# A nanobody against ABC-three component system middle component 5

The target is ABC-three component system middle component 5, from Rhodobacterales.

Target sequence: MIGRLWFAQLDIYDCMRRMACLMSLRPDGFFRERLYILDFYFANSPMLHHTKMKIDVRSQFRELRIPRPEKSFVTYPSARLLFHQMEPVQKDALSALLGKGLAQPVKDDPRVLTLSAEGRSLYDSKLRHHIDDHEIDLATFLIEDFGPVGEDGMRALRESTGLRRAS

Starting nanobody, numbered sequentially along the chain: QVQLQESGGGLVQPGGSLRLSCAASGRTSNIVAASWFRQAPGKEREFVAVAMWIFGITFYADSVQGRFTVSRDDAKNTVYLQMNSLKPEDTAVYYCAILLREGTNKYSVYWGQGTQVTVSA

Predicted starting complex, target first:
């Protein structure tokens, strides 16, 4: 009962924590859609087992030792449904990071979002303490192997995940 | 391994003010949020306000928005609830709650003992 009230505020906090972690590990920044999709898998890592990965990427993924969803979850909501259900929380979290000046658009391309100097300072001094080593490993995989920025923009990430969100 | 000490409750007339304090001691580096709840006799405990530890974010229940202010002193690991323009319906036992991160997706909640606030003419 009492936990439901905490869960609402926790979801936004936790999403801000995850997004700041991703931005800290990729200083070049993110398009909103890429950030949303990678944040989804950061929060729901077992769903990565249901994505299309090239052989070398899947080899890196196996090193993370993320358990498969159990078969008792046959009625588990699809990744597309869960991703759309997260949309309000992700938008609120990103709006909060931007509104507090912790994230900002990049000068040369305002569609790309990065941590500000203030956001970097907060991450390094406080938030990093709330990110464990396994989370760093997962976020690094998501950025470097699973969803790197490529010449085809968002196409590869959308194809591998089946996820999309209009910006 | 967190101990909470609440103080500041009491009897006050309608329109008056009180300031509640909740001091946390022990292992406090993992604090995610500090929150105030209240429970009137015969009613369920309800959310009042929360201060998130990291991002400087606060949230309030609609019934107290604009009248109550939650704040914190990081040096003392203390959270405050400034209650202004108090009404008889604010009468309740007020509880401090601290949310700690234990690990990946693992959180613990610690509760204070409660402090009585009574608003009566």
């Amino acid at each position: 009962m009492i936990g439901r009230l905490w869960f609402a505020q926790l979801d936004i906090y936790d999403c801000m924590r995850r997004m700041a972690c991703l931005m800290s590990l990729r200083p070049d920044g993110f398009f909103r859609e890429r950030l949303y999709i990678l944040d989804f898998y950061f929060a729901n890592s077992p769903m990565l087992h249901h994505t299309k990965m090239k052989i070398d990427v899947r080899s890196q993924f196996r090193e993370l030792r993320i358990p498969r969803p159990e078969k008792s979850f046959v009625t588990y909501p699809s990744a597309r449904l869960l991703f759309h259900q997260m949309e309000p929380v992700q938008k609120d979290a990103l709006s909060a990071l931007l509104g507090k000046g912790l994230a900002q658009p990049v000068k040369d391309d305002p569609r790309v979002l990065t941590l500000s100097a203030e956001g970097r300072s907060l991450y390094d001094s406080k938030l990093r303490h709330h990110i464990d080593d396994h989370e760093i490993d997962l976020a690094t995989f998501l950025i470097e192997d699973f969803g790197p920025v490529g010449e085809d923009g968002m196409r590869a990430l959308r194809e591998s995940t089946g996820l999309r969100r209009a910006s | 391994q967190v101990q909470l000490q609440e103080s500041g409750g009491g009897l006050v007339q309608p329109g008056g003010s009180l300031r509640l304090s909740c001091a946390a001691s022990g292992r406090t580096s993992n604090i995610v949020a500090a929150s105030w709840f209240r429970q009137a006799p015969g009613k369920e405990r309800e959310f009042v306000a929360v201060a998130m530890w990291i991002f400087g974010i606060t949230f309030y229940a609609d019934s107290v928005q604009g009248r109550f202010t939650v704040s914190r002193d990081d040096a003392k690991n203390t959270v405050y609830l400034q209650m202004n323009s108090l009404k008889p319906e604010d009468t309740a036992v007020y509880y401090c709650a601290i949310l700690l991160r234990e690990g990946t997706n693992k959180y613990s909640v610690y509760w204070g003992q409660g402090t009585q606030v009574t608003v009566s003419a």

All structures, and all judgments of whether binding rises, falls or holds, are computed rather than measured.

## 1. F55->L, F59->H and T104->P

With F55->L, F59->H and T104->P in the nanobody, computed binding goes down sharply. In CDR2, F55 fills a largely hydrophobic pocket lined by target Y13, M16, R17, L97, L102, L122 and L127, whereas leucine reaches only Y13 and M16. Binder H59 still meets target Q9, and the proline in CDR3 gives up a hydrogen bond to target D132. An underfilled pocket is a plausible cause, though the mutations cannot be separated. The starting design is kept.

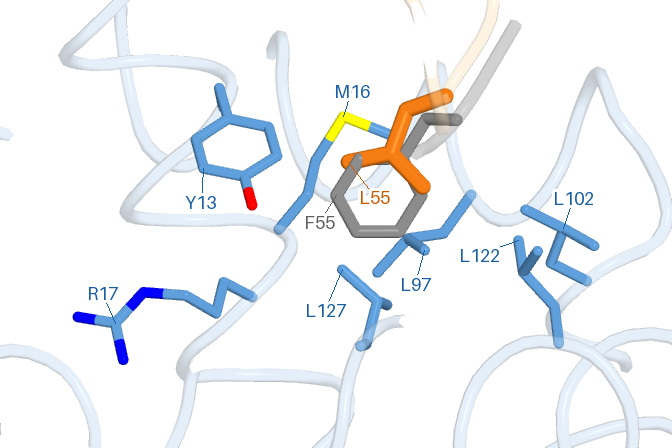
F55->L, with the old side chain in gray, the new one in orange and target residues, including Y13, M16, L102 and L127, in blue. Dashes in these pictures mark polar contacts in a single prediction; the discussion ignores those that don't recur across predictions.

## 2. S35->R, F55->P and A97->S

The combination of S35->R, F55->P and A97->S is predicted to be very harmful. The mutant cannot be placed reliably on the target, so only the old contacts offer clues. Proline removes the ring from the pocket and constrains the CDR2 backbone, while arginine brings bulk and charge where binder S35 lies against target W6. Either could disrupt the fit, and the starting design stays.

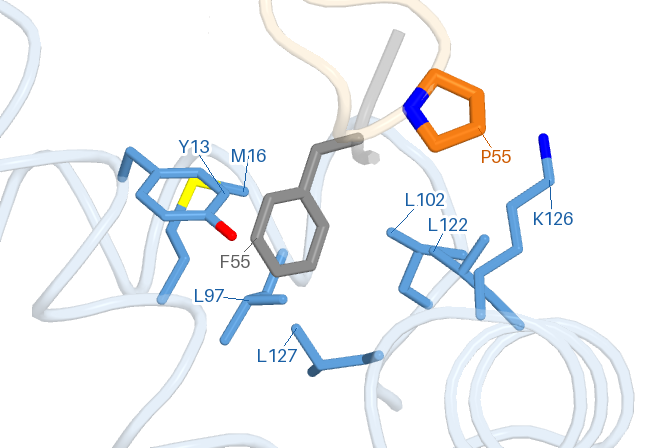
F55->P, laid onto the earlier design's pose, among target Y13, M16, L97, L102 and L127.

## 3. A33->S, I57->L and R101->W

Computed binding goes up with A33->S, I57->L and R101->W. In CDR3, R101 forms salt bridges with target D132 and E135 but sits near the like charge of target R17. Tryptophan trades these interactions for a broad contact along target H129, H130, I131 and D132. In CDR2, L57 keeps target M16 and K100 and adds A96, while S33 in CDR1 largely loses target W6. Better packing and less repulsion may outweigh the lost salt bridges, but no single mutation can be credited. All three are carried forward.

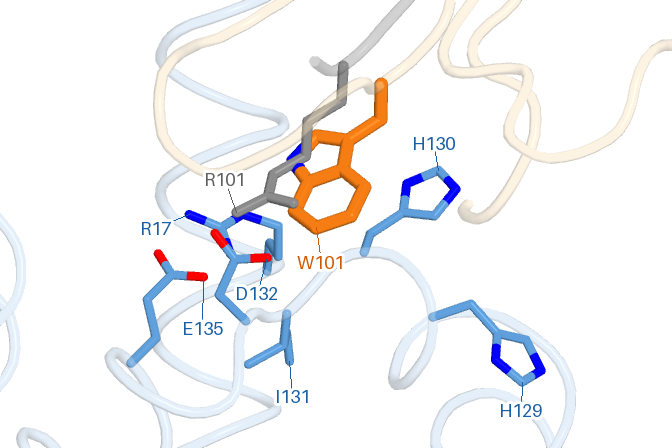
R101->W beside target R17, H129, H130, I131, D132 and E135.

## 4. G103->S

G103->S is predicted to be harmless. Both glycine and serine at this CDR3 position only graze target D132, so the added hydroxyl appears to find no useful partner. The best design so far keeps its glycine.

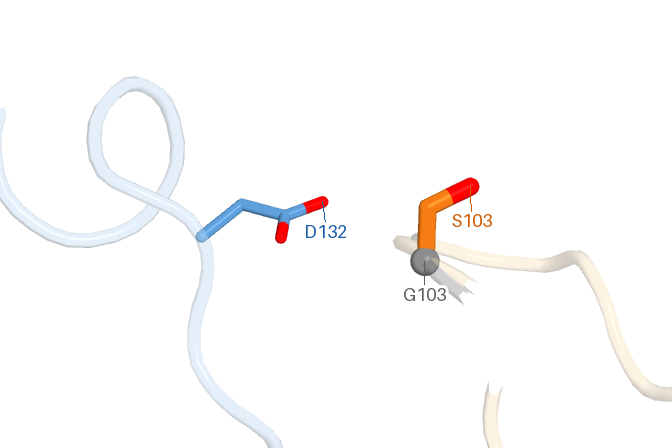
G103->S near target D132.

## 5. M52->L

M52->L is predicted to be helpful and is carried forward. Either side chain at this CDR2 position rests against target Y13, and the only other change is a lost contact between binder F55 and target R17. The contacts therefore do not explain the gain. Leucine, being less flexible than methionine, may simply cost less to hold in place.

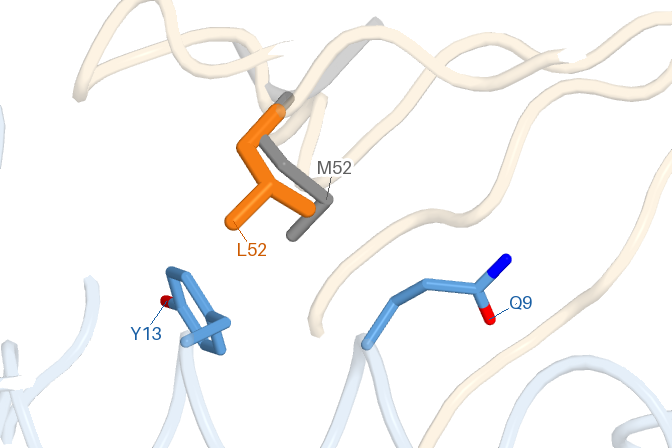
M52->L with target Q9 and Y13.

## 6. L52->R, L57->F and L99->N

When L52->R, L57->F and L99->N are combined, computed binding goes far down, and the mutant is dropped. No dependable complex emerges. The leucines it replaces cover mostly nonpolar surface: binder L52 meets target Y13, L57 meets target M16, A96 and K100, and L99 in CDR3 meets target I2 and L10. Burying a charge or an amide in such places is probably costly, although the larger ring at 57 may also contribute.

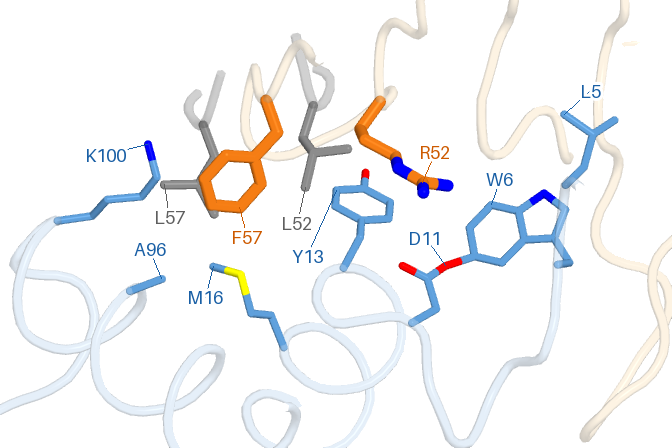
L57->F and L52->R, with target residues including Y13, M16, A96 and K100.

## 7. I31->K, F59->V and Y107->R

Together, I31->K, F59->V and Y107->R are predicted to be strongly harmful. Valine is too short to maintain the contacts of binder F59 with target Q9 and I12. In CDR3, R107 exchanges the tyrosine's contact with target L10 for a salt bridge to target D14, but comes close to the positive target R17, which may cancel the benefit. Binder position 31 stays peripheral, while L57 and W101 lose some packing. The damage may be shared, and none of the mutations is kept.

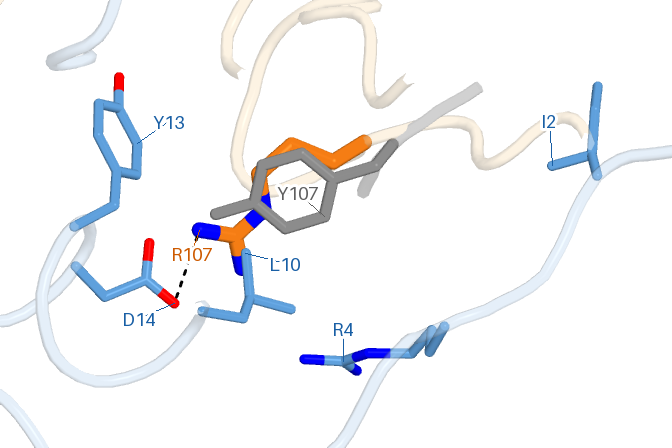
Y107->R with target I2, R4, L10, Y13 and D14.

## 8. W101->H

With W101->H alone, computed binding goes down. Histidine stays against target H130 and forms a hydrogen bond to its backbone, but no longer spans target I131 and D132. Binder T104 also loses its hydrogen bond to target E135. The broad face of the indole seems to be worth more here than the new polar contact, and tryptophan is retained.

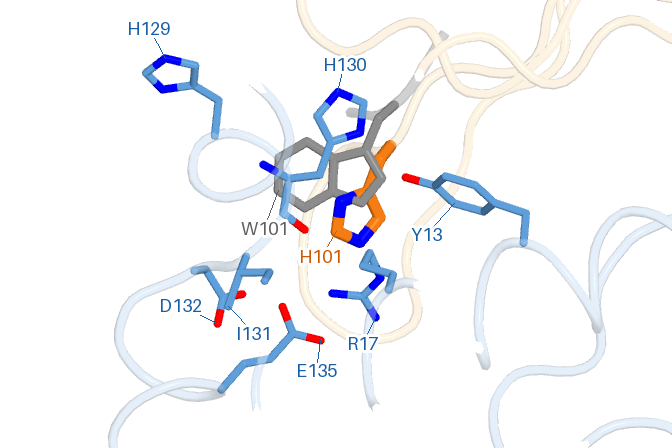
W101->H with target residues including H130, I131, D132 and E135.

## 9. L57->F, A97->S and Y107->S

Computed binding goes down steeply for the mutant carrying L57->F, A97->S and Y107->S. Binder F57 reaches target L102 just as binder F55 loses it, which suggests that the rings compete for space. Serine at 107 gives up target L10, and serine at 97 only skims target W6. Crowding in CDR2 and loss of the tyrosine are both credible causes. The best design so far stands.

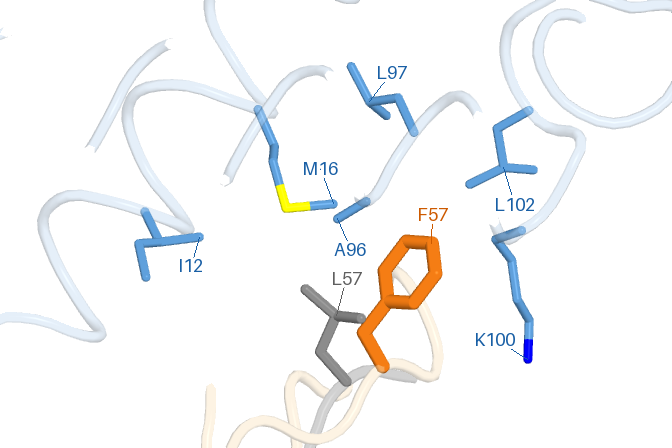
L57->F among target I12, M16, A96, L97, K100 and L102.

## 10. T104->F

T104->F leaves computed binding about level. The threonine side chain forms hydrogen bonds with target D132, H134 and E135, all of which phenylalanine gives up. The backbone hydrogen bond to target D132 survives, however, and binder N105 adds another. This part of CDR3 may be held adequately through its backbone. With nothing gained, threonine stays.

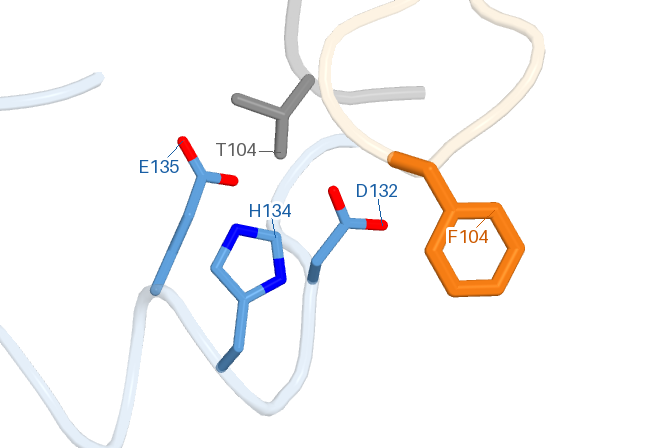
T104->F beside target D132, H134 and E135.

## 11. V50->T, A97->L and W101->L

The set V50->T, A97->L and W101->L is predicted to be harmful and is not adopted. Binder L101 holds target H130 but loses I131 and D132, much as histidine does. Binder T50 still meets target Q9, while L97 reaches target F7. The nanobody shifts, with framework F37 moving from target W6 to F7. Reduced coverage at 101 probably contributes, and added bulk at 97 may displace the binder.

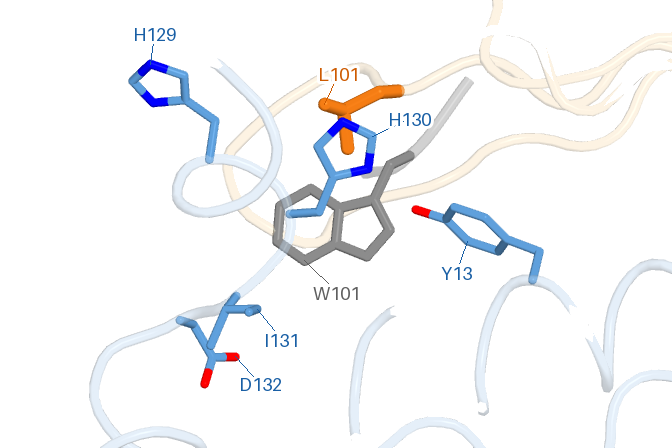
W101->L with target Y13, H129, H130, I131 and D132.

## 12. S29->G, S35->F and F55->N

S29->G, S35->F and F55->N send computed binding far down, and all are discarded. The mutant's position on the target is too uncertain to read contacts from. Small, polar asparagine is presumably a poor substitute for the ring between target Y13, M16, L102 and L127, but the accompanying CDR1 mutations may do damage too.

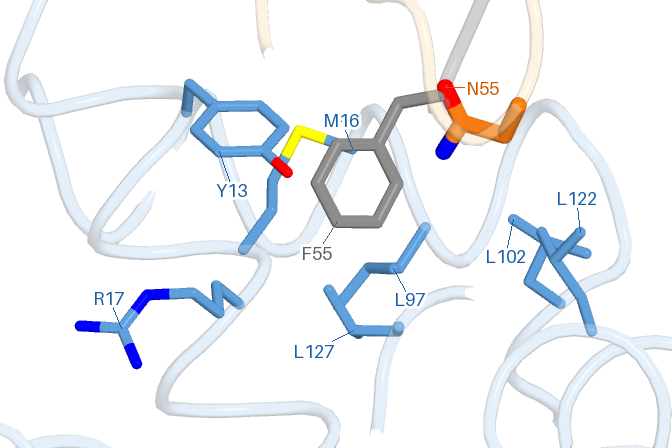
F55->N amid target residues including Y13, M16, L102 and L127.

## 13. G56->V

On its own, G56->V is predicted to be harmless. This CDR2 residue forms a hydrogen bond to target K100 through its backbone, and valine preserves it. The interaction evidently does not require glycine, but the side chain adds no contact and is not taken forward.

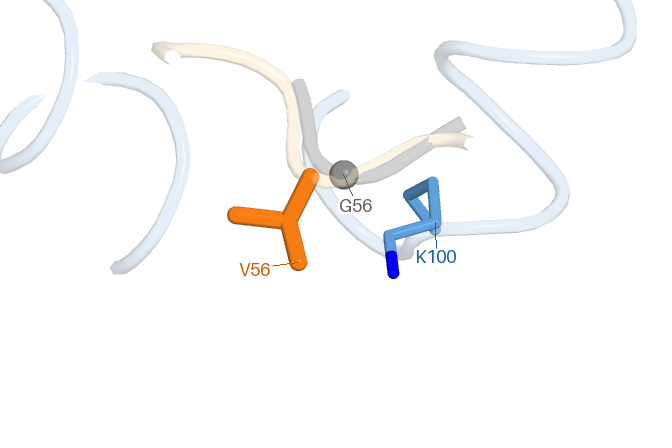
G56->V next to target K100.

## 14. F55->Q

The single mutation F55->Q is predicted to be severely harmful. No reliable bound arrangement remains once the ring that contacts target Y13, M16, L102 and L127 is gone. This mutant isolates position 55, and suggests that a flexible amide cannot replace a large hydrophobic group in the pocket. The earlier mutants containing leucine, proline and asparagine fit a need for both size and nonpolar character. Phenylalanine remains.

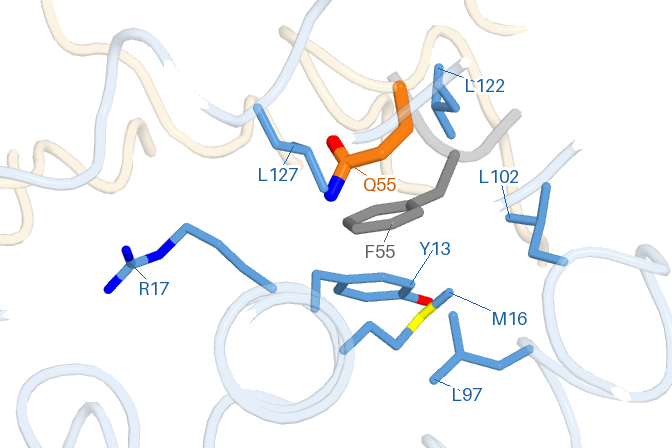
F55->Q surrounded by target Y13, M16, R17, L97, L102, L122 and L127.

## 15. T104->N

Computed binding is essentially unchanged by T104->N, which is not kept. Like phenylalanine, asparagine loses the side-chain hydrogen bonds to target D132, H134 and E135, while the backbones of binder residues 104 and 105 engage target D132. That such different replacements behave alike suggests that the threonine hydroxyl is dispensable.

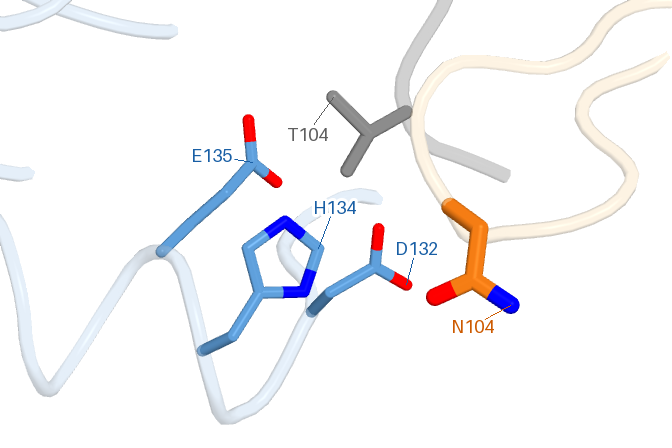
T104->N near target D132, H134 and E135.

## 16. S33->L

With S33->L, computed binding goes up. Serine at this CDR1 position makes no lasting contact, whereas leucine reaches target W6 and L10. Binder V50 and L99 also close against target W6, although framework W111 loses it. The larger aliphatic side chain appears to fill a gap and complete a hydrophobic cluster around the target's indole. This mutant becomes the best design so far.

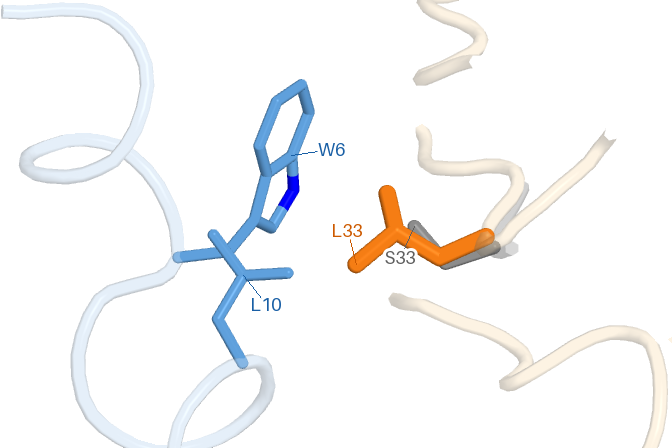
S33->L with target W6 and L10.

## 17. S29->N

S29->N is predicted to be neutral. Serine in CDR1 only brushes target H130, and the mutant gains a backbone hydrogen bond to it. At the rim of an interface, such a bond may do little more than replace one to water. Serine is retained.

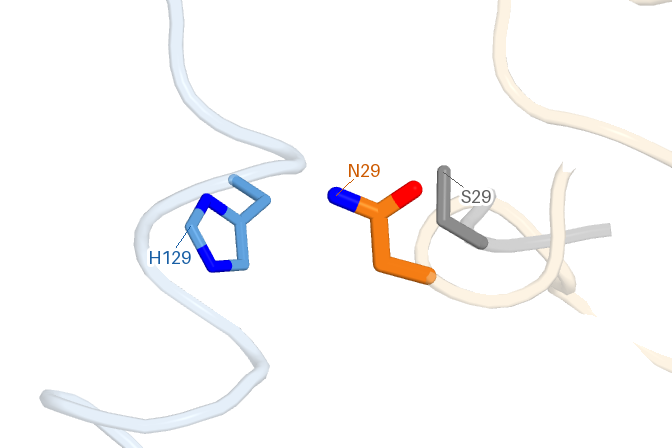
S29->N near target H129.

## 18. V32->L, F59->L and L99->A

For V32->L, F59->L and L99->A, computed binding goes down by a wide margin. Binder L32 still meets target Y13, but binder L52 loses it. Leucine at 59 leaves target Q9 and scarcely reaches I12, and alanine at 99 gives up target I2 and W6. Binder S35 and V50 also lose interactions with target W6. Smaller side chains probably loosen the packing, though the blame cannot be divided, and the mutant is set aside.

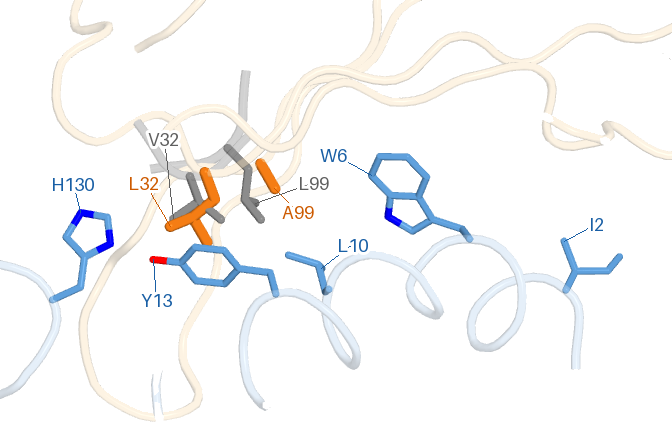
V32->L and L99->A with target I2, W6, L10, Y13 and H130.

## What the target favors

The best design overall differs from the start by A33->L, M52->L, I57->L and R101->W, and its predicted binding is far better, with a confidently modelled interface.

Final sequence: QVQLQESGGGLVQPGGSLRLSCAASGRTSNIVLASWFRQAPGKEREFVAVALWIFGLTFYADSVQGRFTVSRDDAKNTVYLQMNSLKPEDTAVYYCAILLWEGTNKYSVYWGQGTQVTVSA

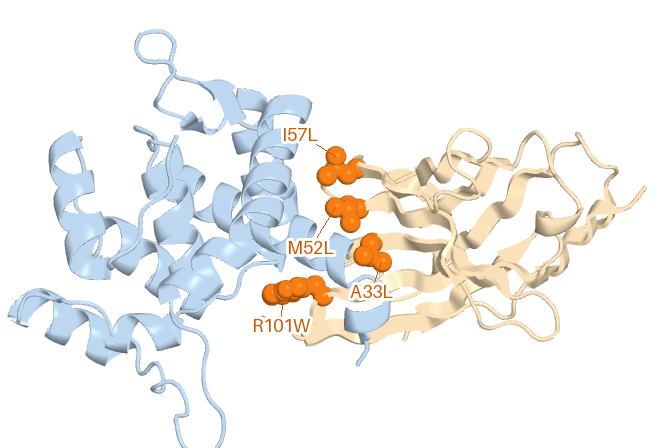
The whole final complex, with the target in pale blue, the binder in pale orange and the side chains that differ from the start as orange spheres.

The predictions favor well-fitted hydrophobic side chains in three regions. In CDR2, the clearest requirement is F55, in the pocket of target Y13, M16, L102 and L127, supported by leucines at binder positions 52 and 57. Around target W6 and L10, leucine is favored over serine at binder position 33, where it joins L99. Along target H130 to D132, tryptophan at binder position 101 does better than histidine. Keeping binder F59, L99 and Y107 also looks advisable, although the evidence comes only from combined mutations.

Binder positions 29, 56, 103 and 104 tolerate the replacements tried, and hydrogen bonds gained or lost there barely move computed binding. The predictions argue most directly against a polar residue at 55 or a smaller one at 101. With less certainty, they also disfavor bulk that crowds F55, shortened or charged side chains in the hydrophobic clusters, and positive charge near target R17.